Engineer: The target is a protein-tyrosine-phosphatase from Bacteroidota: MKILMVCLGNICRSPLAEGILKSKISDNHVVESAGTIDMHEGNQPDKRSIEVAKKHGIDISSQKSKHIQSSDLDNYDLVFCMDKNNLKDVKSLATNEKQIQKISLVLDNSEVPDPYWGKADDFEDVFQLLDKACDEIVKNLKQ

The starting minibinder is: RLKLTKEEKKEAKEFIRELIKELKEGKKELKENFKEKFEKVKKYLKSDKIMRQIKKILKEELKENGDGLDTNEVLDSMVHFYYTQIRRQ

In silico complex, binder last:
């Protein structure tokens, strides 16, 4: 399985989701992340995301932000979005129902809030939400 | 709209220089500084292309006047403020 985690800038939420899921699944799966905007492209993850990941034994510091491309909807098997705005933006790239079926929210019936203007506790809360979400992804992949 | 006019570029440079000055003074948080300064230029922040021009101006001004500031933090914060506080309006 090739899995893509998507948020706005690919600096706070989706880098954490990538790192967390990588730490939980077998090496025969590929996990990457991207943003719906290109203005952070090439940037390291936010220092606060690096720090909360490091606190939990996960190193995301070598990741670089990338912008989602329409070809990613063919190249990846599953595309997980952090919030409804991300979901809408990614679905707007789709040209057929096969591509639409790959795209979903990372949390059932809720959103991973953008922690950018928050504090360390907000980044910890995001980490905990994504940790639970990734446990469910691993469970679903084992079926 | 694809480009700032020459007059609009001058206005953007002035607001960015004020922003940098206030960031160096350290009296207000980044978000609050952007909120105040973006009100002055909100009328022409109508597209991502315009925002890229403003980001370029900010980057250039930070090279000249941004001693003591984390350049990437300021740039990333401006972009994030635009997409979450301006573009979504």
């Amino acid at each position: 399985m090739k899995i893509l985690m998507v948020c706005l800038g690919n600096i706070c939420r989706s880098p954490l989701a990538e790192g967390i899921l990588k730490s939980k699944i077998s090496d025969n799966h590929v996990v990457e992340s991207a943003g719906t905007i290109d203005m952070h492209e090439g940037n390291q993850p936010d220092k606060r995301s690096i720090e909360v990941a490091k606190k939990h034994g996960i190193d995301i510091s070598s990741q670089k932000s990338k912008h989602i491309q329409s070809s990613d909807l063919d190249n990846y098997d599953l595309v997980f979005c952090m919030d409804k705005n991300n979901l809408k933006d990614v679905k707007s790239l789709a040209t057929n129902e096969k591509q639409i079926q790959k795209i979903s929210l990372v949390l059932d019936n809720s959103e991973v809030p953008d922690p950018y203007w928050g504090k360390a506790d907000d980044f910890e809360d995001v980490f905990q939400l994504l940790d639970k979400a990734c446990d469910e992804i691993v469970k679903n992949l084992k079926q | 709209r694809l480009k700032l006019t020459k007059e609009e570029k001058k206005e953007a440079k002035e607001f960015i220089r004020e922003l940098i000055k206030e960031l160096k003074e350290g009296k207000k948080e980044l978000k609050e500084n952007f909120k105040e300064k973006f009100e002055k230029v909100k009328k022409y922040l109508k597209s991502d292309k315009i925002m890229r021009q403003i980001k370029k101006i900010l980057k250039e001004e930070l090279k000249e006047n941004g001693d003591g500031l984390d350049t990437n933090e300021v740039l990333d914060s401006m972009v994030h403020f635009y997409y979450t506080q301006i573009r979504r309006q």

Analyst: All structures and binding outcomes here are computed predictions, not assay measurements.

Engineer: Binder change Y83->L: keep or toss, binding-wise?

Analyst: Toss; predicted binding worsens sharply. Y83, on binder helix 4, rests against target L8, I37 and M39. With leucine, no reliable pose emerges, suggesting this hydrophobic patch needs a larger side chain.

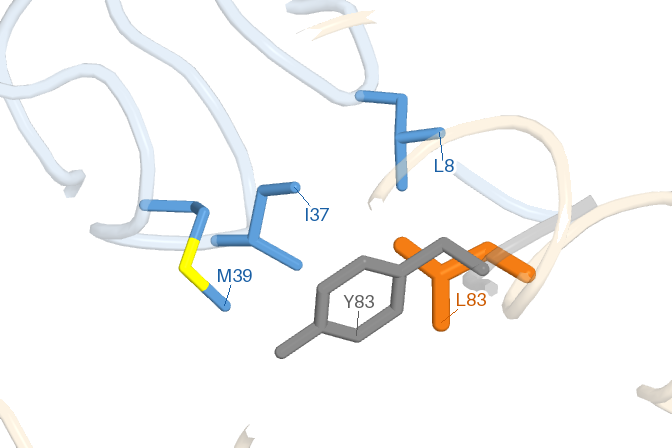
Y83->L near target L8, I37 and M39, with the old side chain gray, the new orange and target residues blue. Here and below, any dashes link polar atoms that lie close in one sampled model; the text counts only contacts that most of the models share.

Engineer: True or false: D48->K/D76->I/S77->A/H80->Y would outperform the baseline.

Analyst: False; it is predicted to underperform badly, with no dependable pose. Binder D48 touches target M39, while the other replaced residues hydrogen-bond to target H40, N43, Y116 and D114. Losing those bonds may matter, but no change is isolated.

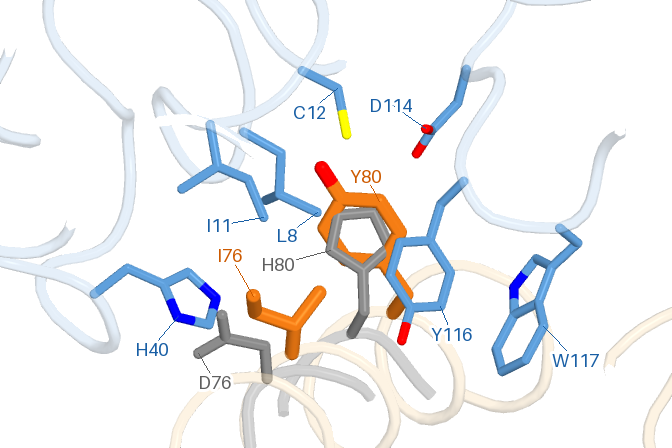
H80->Y and D76->I near target H40, D114 and Y116.

Engineer: Should I expect D70->S/D76->N/S77->T/F81->W to leave binding intact, or change it?

Analyst: Expect a large change for the worse. Binder loop residue D70 grazes target K47, and the others meet target H40, N43, Y116 and W117. Though mostly conservative, the replacements together leave the binder's placement uncertain.

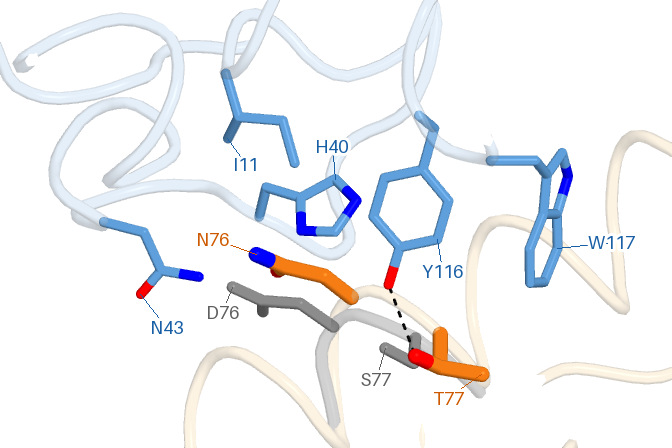
D76->N and S77->T near target H40, N43 and Y116.

Engineer: Would you keep the S77->L variant or drop it?

Analyst: Drop it; modelled binding suffers. Leucine retains the backbone hydrogen bond to target Y116 and reaches neighboring W117, but loses serine's side-chain bond to Y116. Extra packing apparently doesn't compensate.

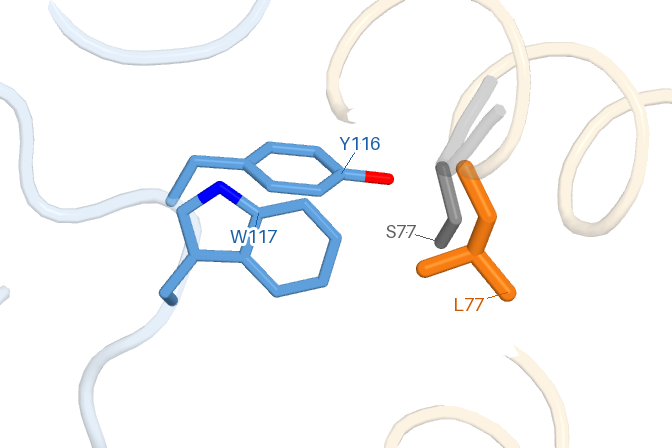
S77->L beside target Y116 and W117.

Engineer: M51->W: keep or toss?

Analyst: Toss; computed binding falls steeply. M51, on binder helix 3, lies against target M39. Tryptophan yields no trustworthy pose, perhaps because its rigid bulk cannot fit where flexible methionine does.

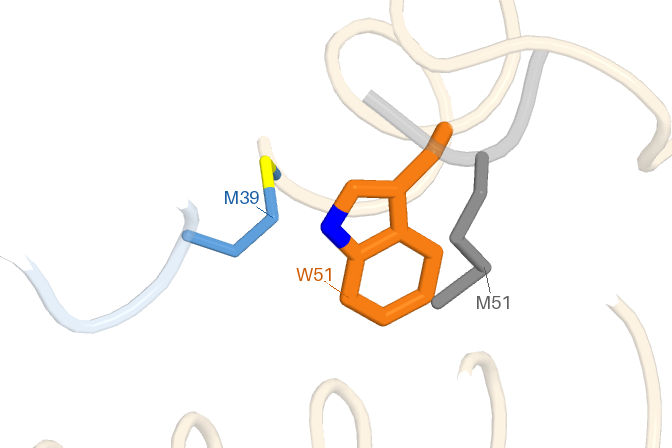
M51->W beside target M39.

Engineer: True or false: K55->R/D70->P/E73->P/Y83->E would beat the baseline.

Analyst: False; predicted binding is far worse, with no settled pose. Binder K55 hydrogen-bonds to target M39's backbone, while D70 and E73 only skim the target. Glutamate brings charge to the hydrophobic patch, and proline could distort helix 4; either might contribute.

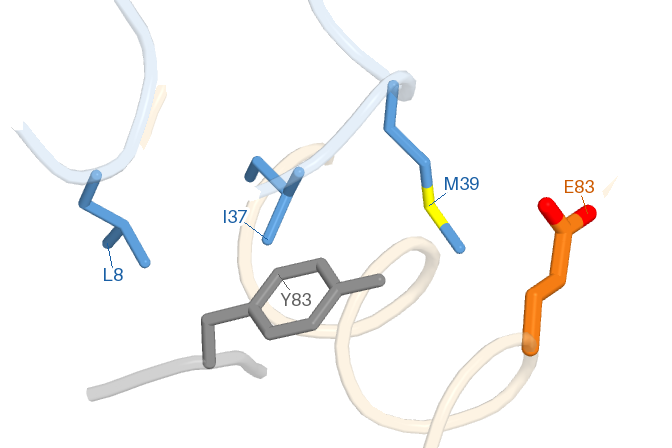
Y83->E laid onto the baseline's pose, near target L8, I37 and M39.

Engineer: Should I expect D48->G/R52->Y/H80->Q/R88->K to leave binding intact?

Analyst: No, expect it to worsen greatly. Binder R52 and R88 form salt bridges with target D38 and D89, while binder D48 and H80 meet target M39, D114 and Y116. The variant has no reliable pose to show which disruption matters.

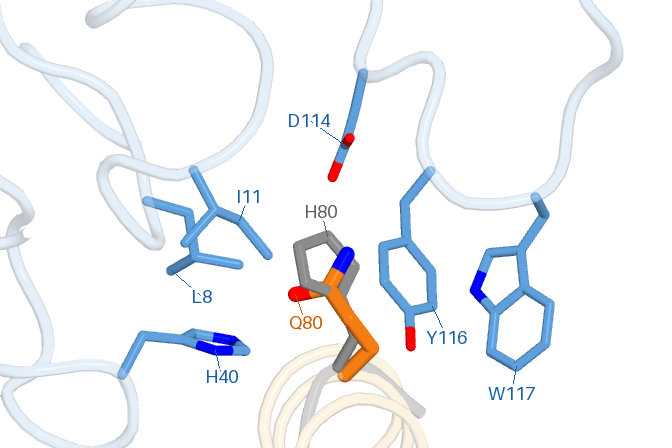
H80->Q near target D114 and Y116.

Engineer: Would you keep V79->A or drop it?

Analyst: Drop it; predicted binding weakens. Binder V79 nestles against target M39 and H40. Alanine leaves the pose uncertain and is probably too small to fill that space.

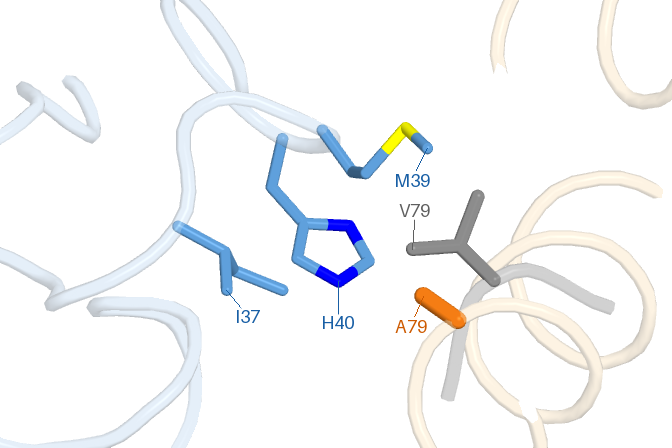
V79->A near target I37, M39 and H40.

Engineer: D76->Q: keep or toss?

Analyst: Keep; predicted binding improves, making this the baseline. Glutamine still touches target H40 but gives up aspartate's hydrogen bonds to target H40 and N43. The contacts don't explain the gain, though removing a charge might ease burial.

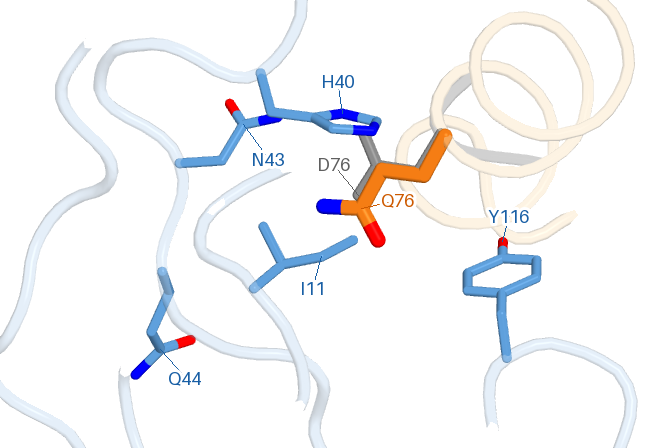
D76->Q near target H40 and N43.

Engineer: True or false: E14->K/D48->E/N72->Q/R88->Y would outperform that baseline.

Analyst: True, it is predicted to bind better, and all four changes carry forward. Binder Y88 stays against target N85 and replaces the salt bridge to target D89 with a hydrogen bond. Binder E48 still meets target M39, binder Q72 brushes target N43, and position 14 makes no lasting contact. Binder K31 also gains packing with target Y116 and R48, despite the latter's like charge. No single change can take the credit.

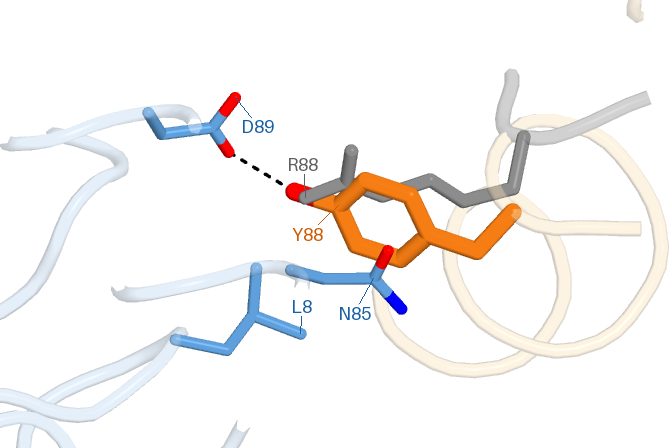
R88->Y near target L8, N85 and D89.

Engineer: Should I expect F34->L/K35->F/Q76->H/S77->M to preserve binding or shift it?

Analyst: Expect a large shift for the worse. Binder H76 gains hydrogen bonds to target H40 and N43, but methionine loses the side-chain bond to target Y116. On binder helix 2, position 34 loses target W117 while 35 retains it. These losses may outweigh the gains.

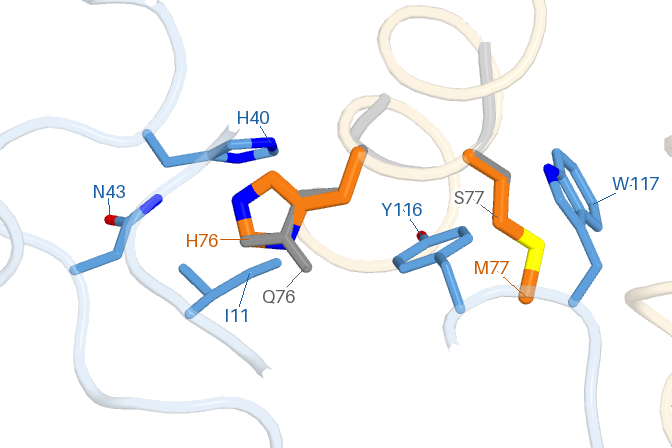
Q76->H and S77->M near target H40, N43 and Y116.

Engineer: Would you keep the Y88->W variant?

Analyst: Drop it; modelled binding declines. Tryptophan reaches target L8 but loses the hydrogen bond to target D89, and binder Y83 loses target M39. A polar partner for D89 seems worth more than added bulk.

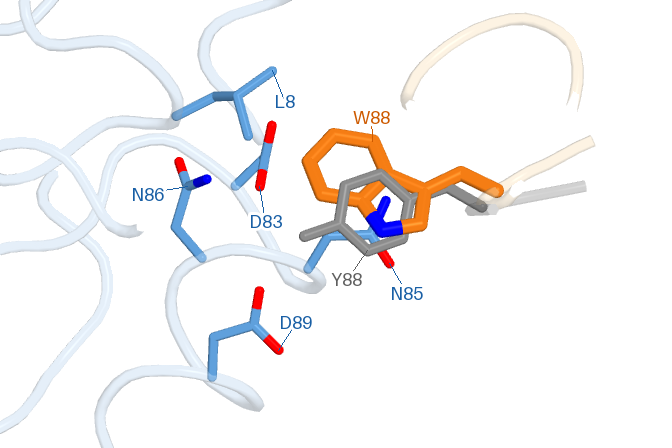
Y88->W near target L8, N85 and D89.

Engineer: Q76->N/S77->D/H80->Y/Y83->W: keep or toss?

Analyst: Keep; computed binding improves, and this becomes the baseline. Where binder H80 meets target H40 and Y116, tyrosine spans target L8, I11, M39, Y116 and W117 and hydrogen-bonds to G9's backbone. A ring with a polar tip plausibly suits that largely hydrophobic site.

Binder N76 bonds to target N43, binder D77 preserves the bonds to target Y116, and binder W83 covers target L8 and I37. Credit remains shared. N76 and Y80 also appear in earlier losing variants, so context seems to matter.

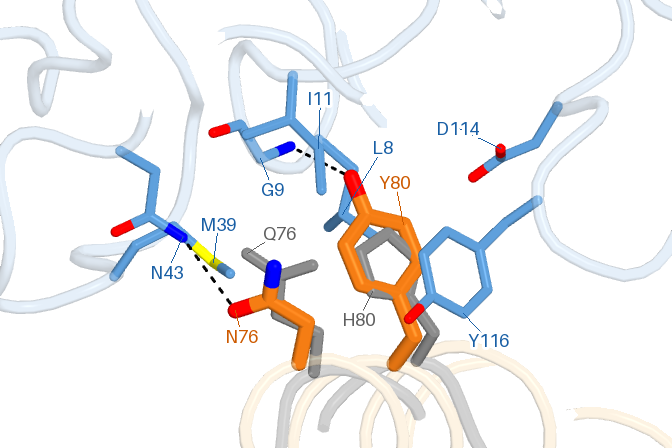
H80->Y and Q76->N near target G9, M39, N43 and Y116.

Engineer: True or false: K49->E/D77->S/Y80->H/Y88->R would outperform the baseline.

Analyst: False; predicted binding is much poorer. Histidine bonds to target D114 but gives up the bond to target G9 and most of tyrosine's packing. Arginine restores the salt bridge to target D89 but loses target L8. Serine keeps position 77's contacts and position 49 has no steady ones, so the lost tyrosines are the likelier causes.

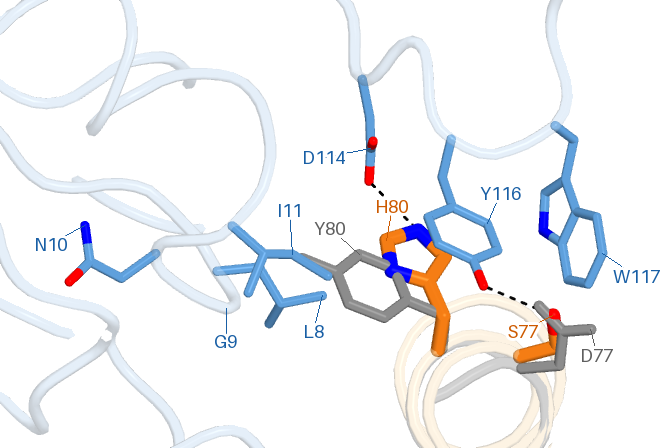
Y80->H and D77->S near target G9, D114 and Y116.

Engineer: Should I expect R52->S/K59->L/D77->F/T84->D to leave binding intact, or change it?

Analyst: Expect it to become far worse, with no credible pose. Binder R52, K59, D77 and T84 make polar links to target D38 and H40, E41, Y116 and W117, respectively. Replacing them together probably dismantles too much of that network.

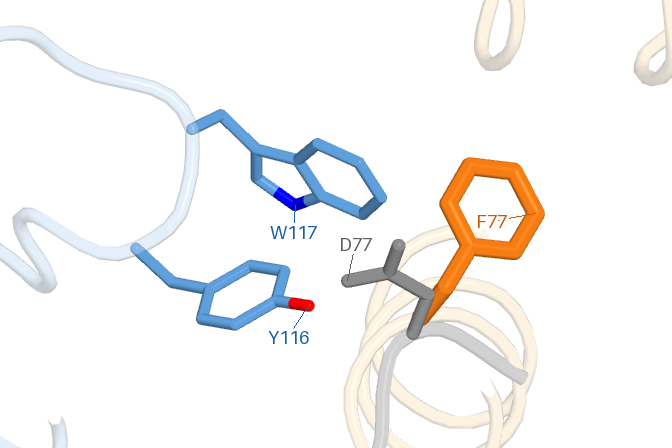
D77->F beside target Y116 and W117.

Engineer: Would you keep Y80->L or drop it?

Analyst: Drop it; predicted binding suffers. Leucine retains target L8, M39 and Y116 but loses I11, W117 and the G9 hydrogen bond. This isolated change suggests tyrosine's reach and hydroxyl offer more than hydrophobicity alone.

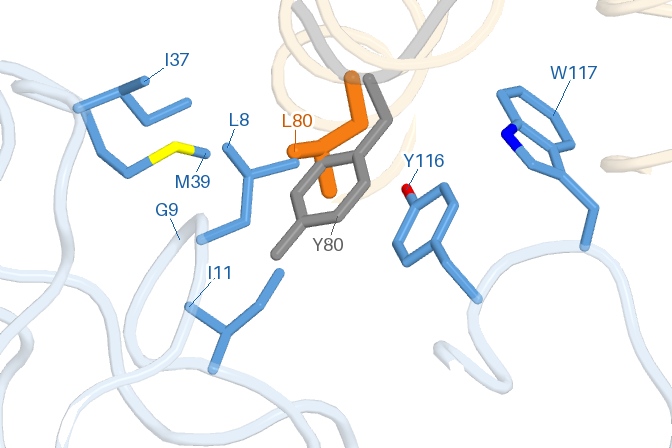
Y80->L near target L8, G9, I11 and W117.

Engineer: R52->H/K55->R/K59->R/N76->Y: keep or toss?

Analyst: Toss; modelled binding deteriorates severely. The three basic residues on binder helix 3 grip the target loop from D38 to E41, and binder N76 bonds to target N43. Altered shapes may spoil that fit, but without a dependable pose the cause stays unclear.

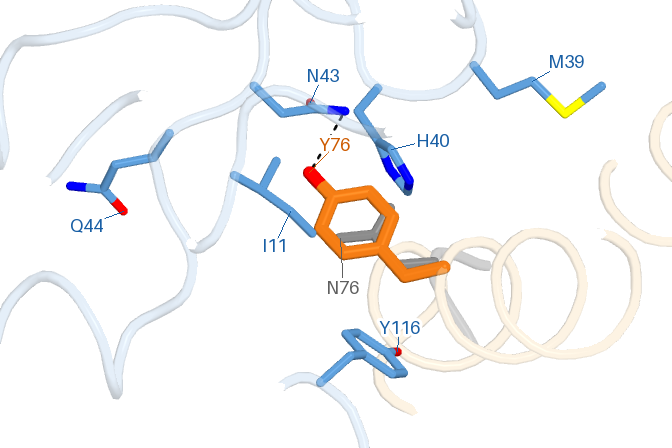
N76->Y near target M39, H40 and N43.

Engineer: True or false: F81->N would beat the baseline.

Analyst: False; it is predicted to fall far short. Asparagine still touches target W117, but binder K35 loses that residue and binder K31 loses target Y116. Phenylalanine's ring may both cover W117 and help position helix 2.

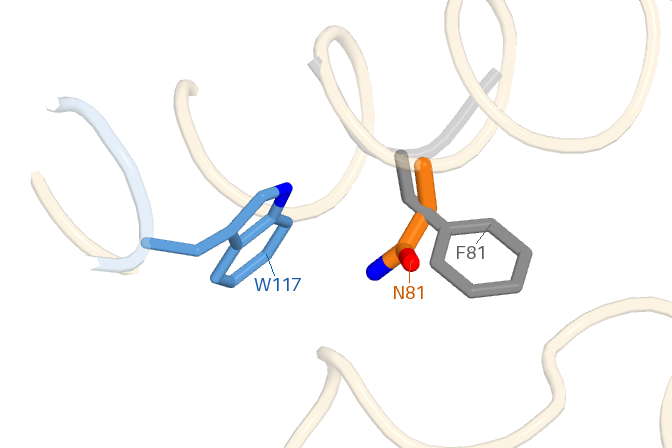
F81->N beside target W117.

Engineer: Which design comes out best?

Analyst: The one carrying E14->K/D48->E/N72->Q/D76->N/S77->D/H80->Y/Y83->W/R88->Y. It has a confidently modelled interface and is predicted to bind far better than the start.

Its sequence is: RLKLTKEEKKEAKKFIRELIKELKEGKKELKENFKEKFEKVKKYLKSEKIMRQIKKILKEELKENGDGLDTQEVLNDMVYFYWTQIRYQ

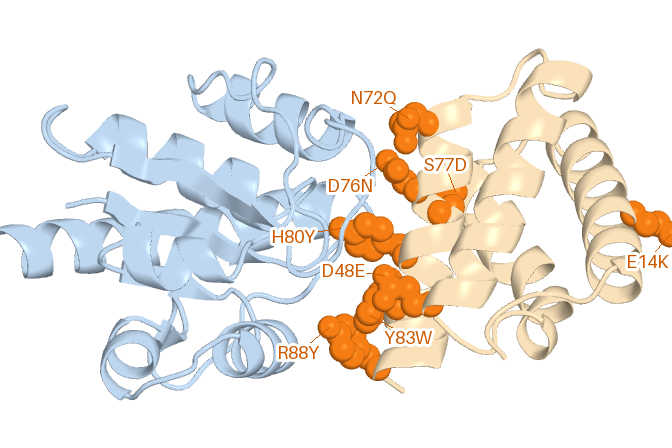
The final complex, with the target pale blue, the binder pale orange and side chains differing from the start as orange spheres.

Engineer: What does this target want from a binder?

Analyst: The predictions favor an aromatic face on binder helix 4: tyrosine at 80 reaching target G9's backbone, phenylalanine at 81 against target W117, a large ring at 83 over target L8 and I37, and tyrosine at 88 bonding to target D89. They also favor a neutral amide at 76, a small hydrogen-bonding side chain at 77 for target Y116, and valine over alanine at 79. Binder R52, K55 and K59 hold the target's D38 to E41 loop, though their individual worth is unresolved.

They disfavor stripping those rings, putting bulky hydrophobic residues at 77, or using tryptophan at 51 or 88.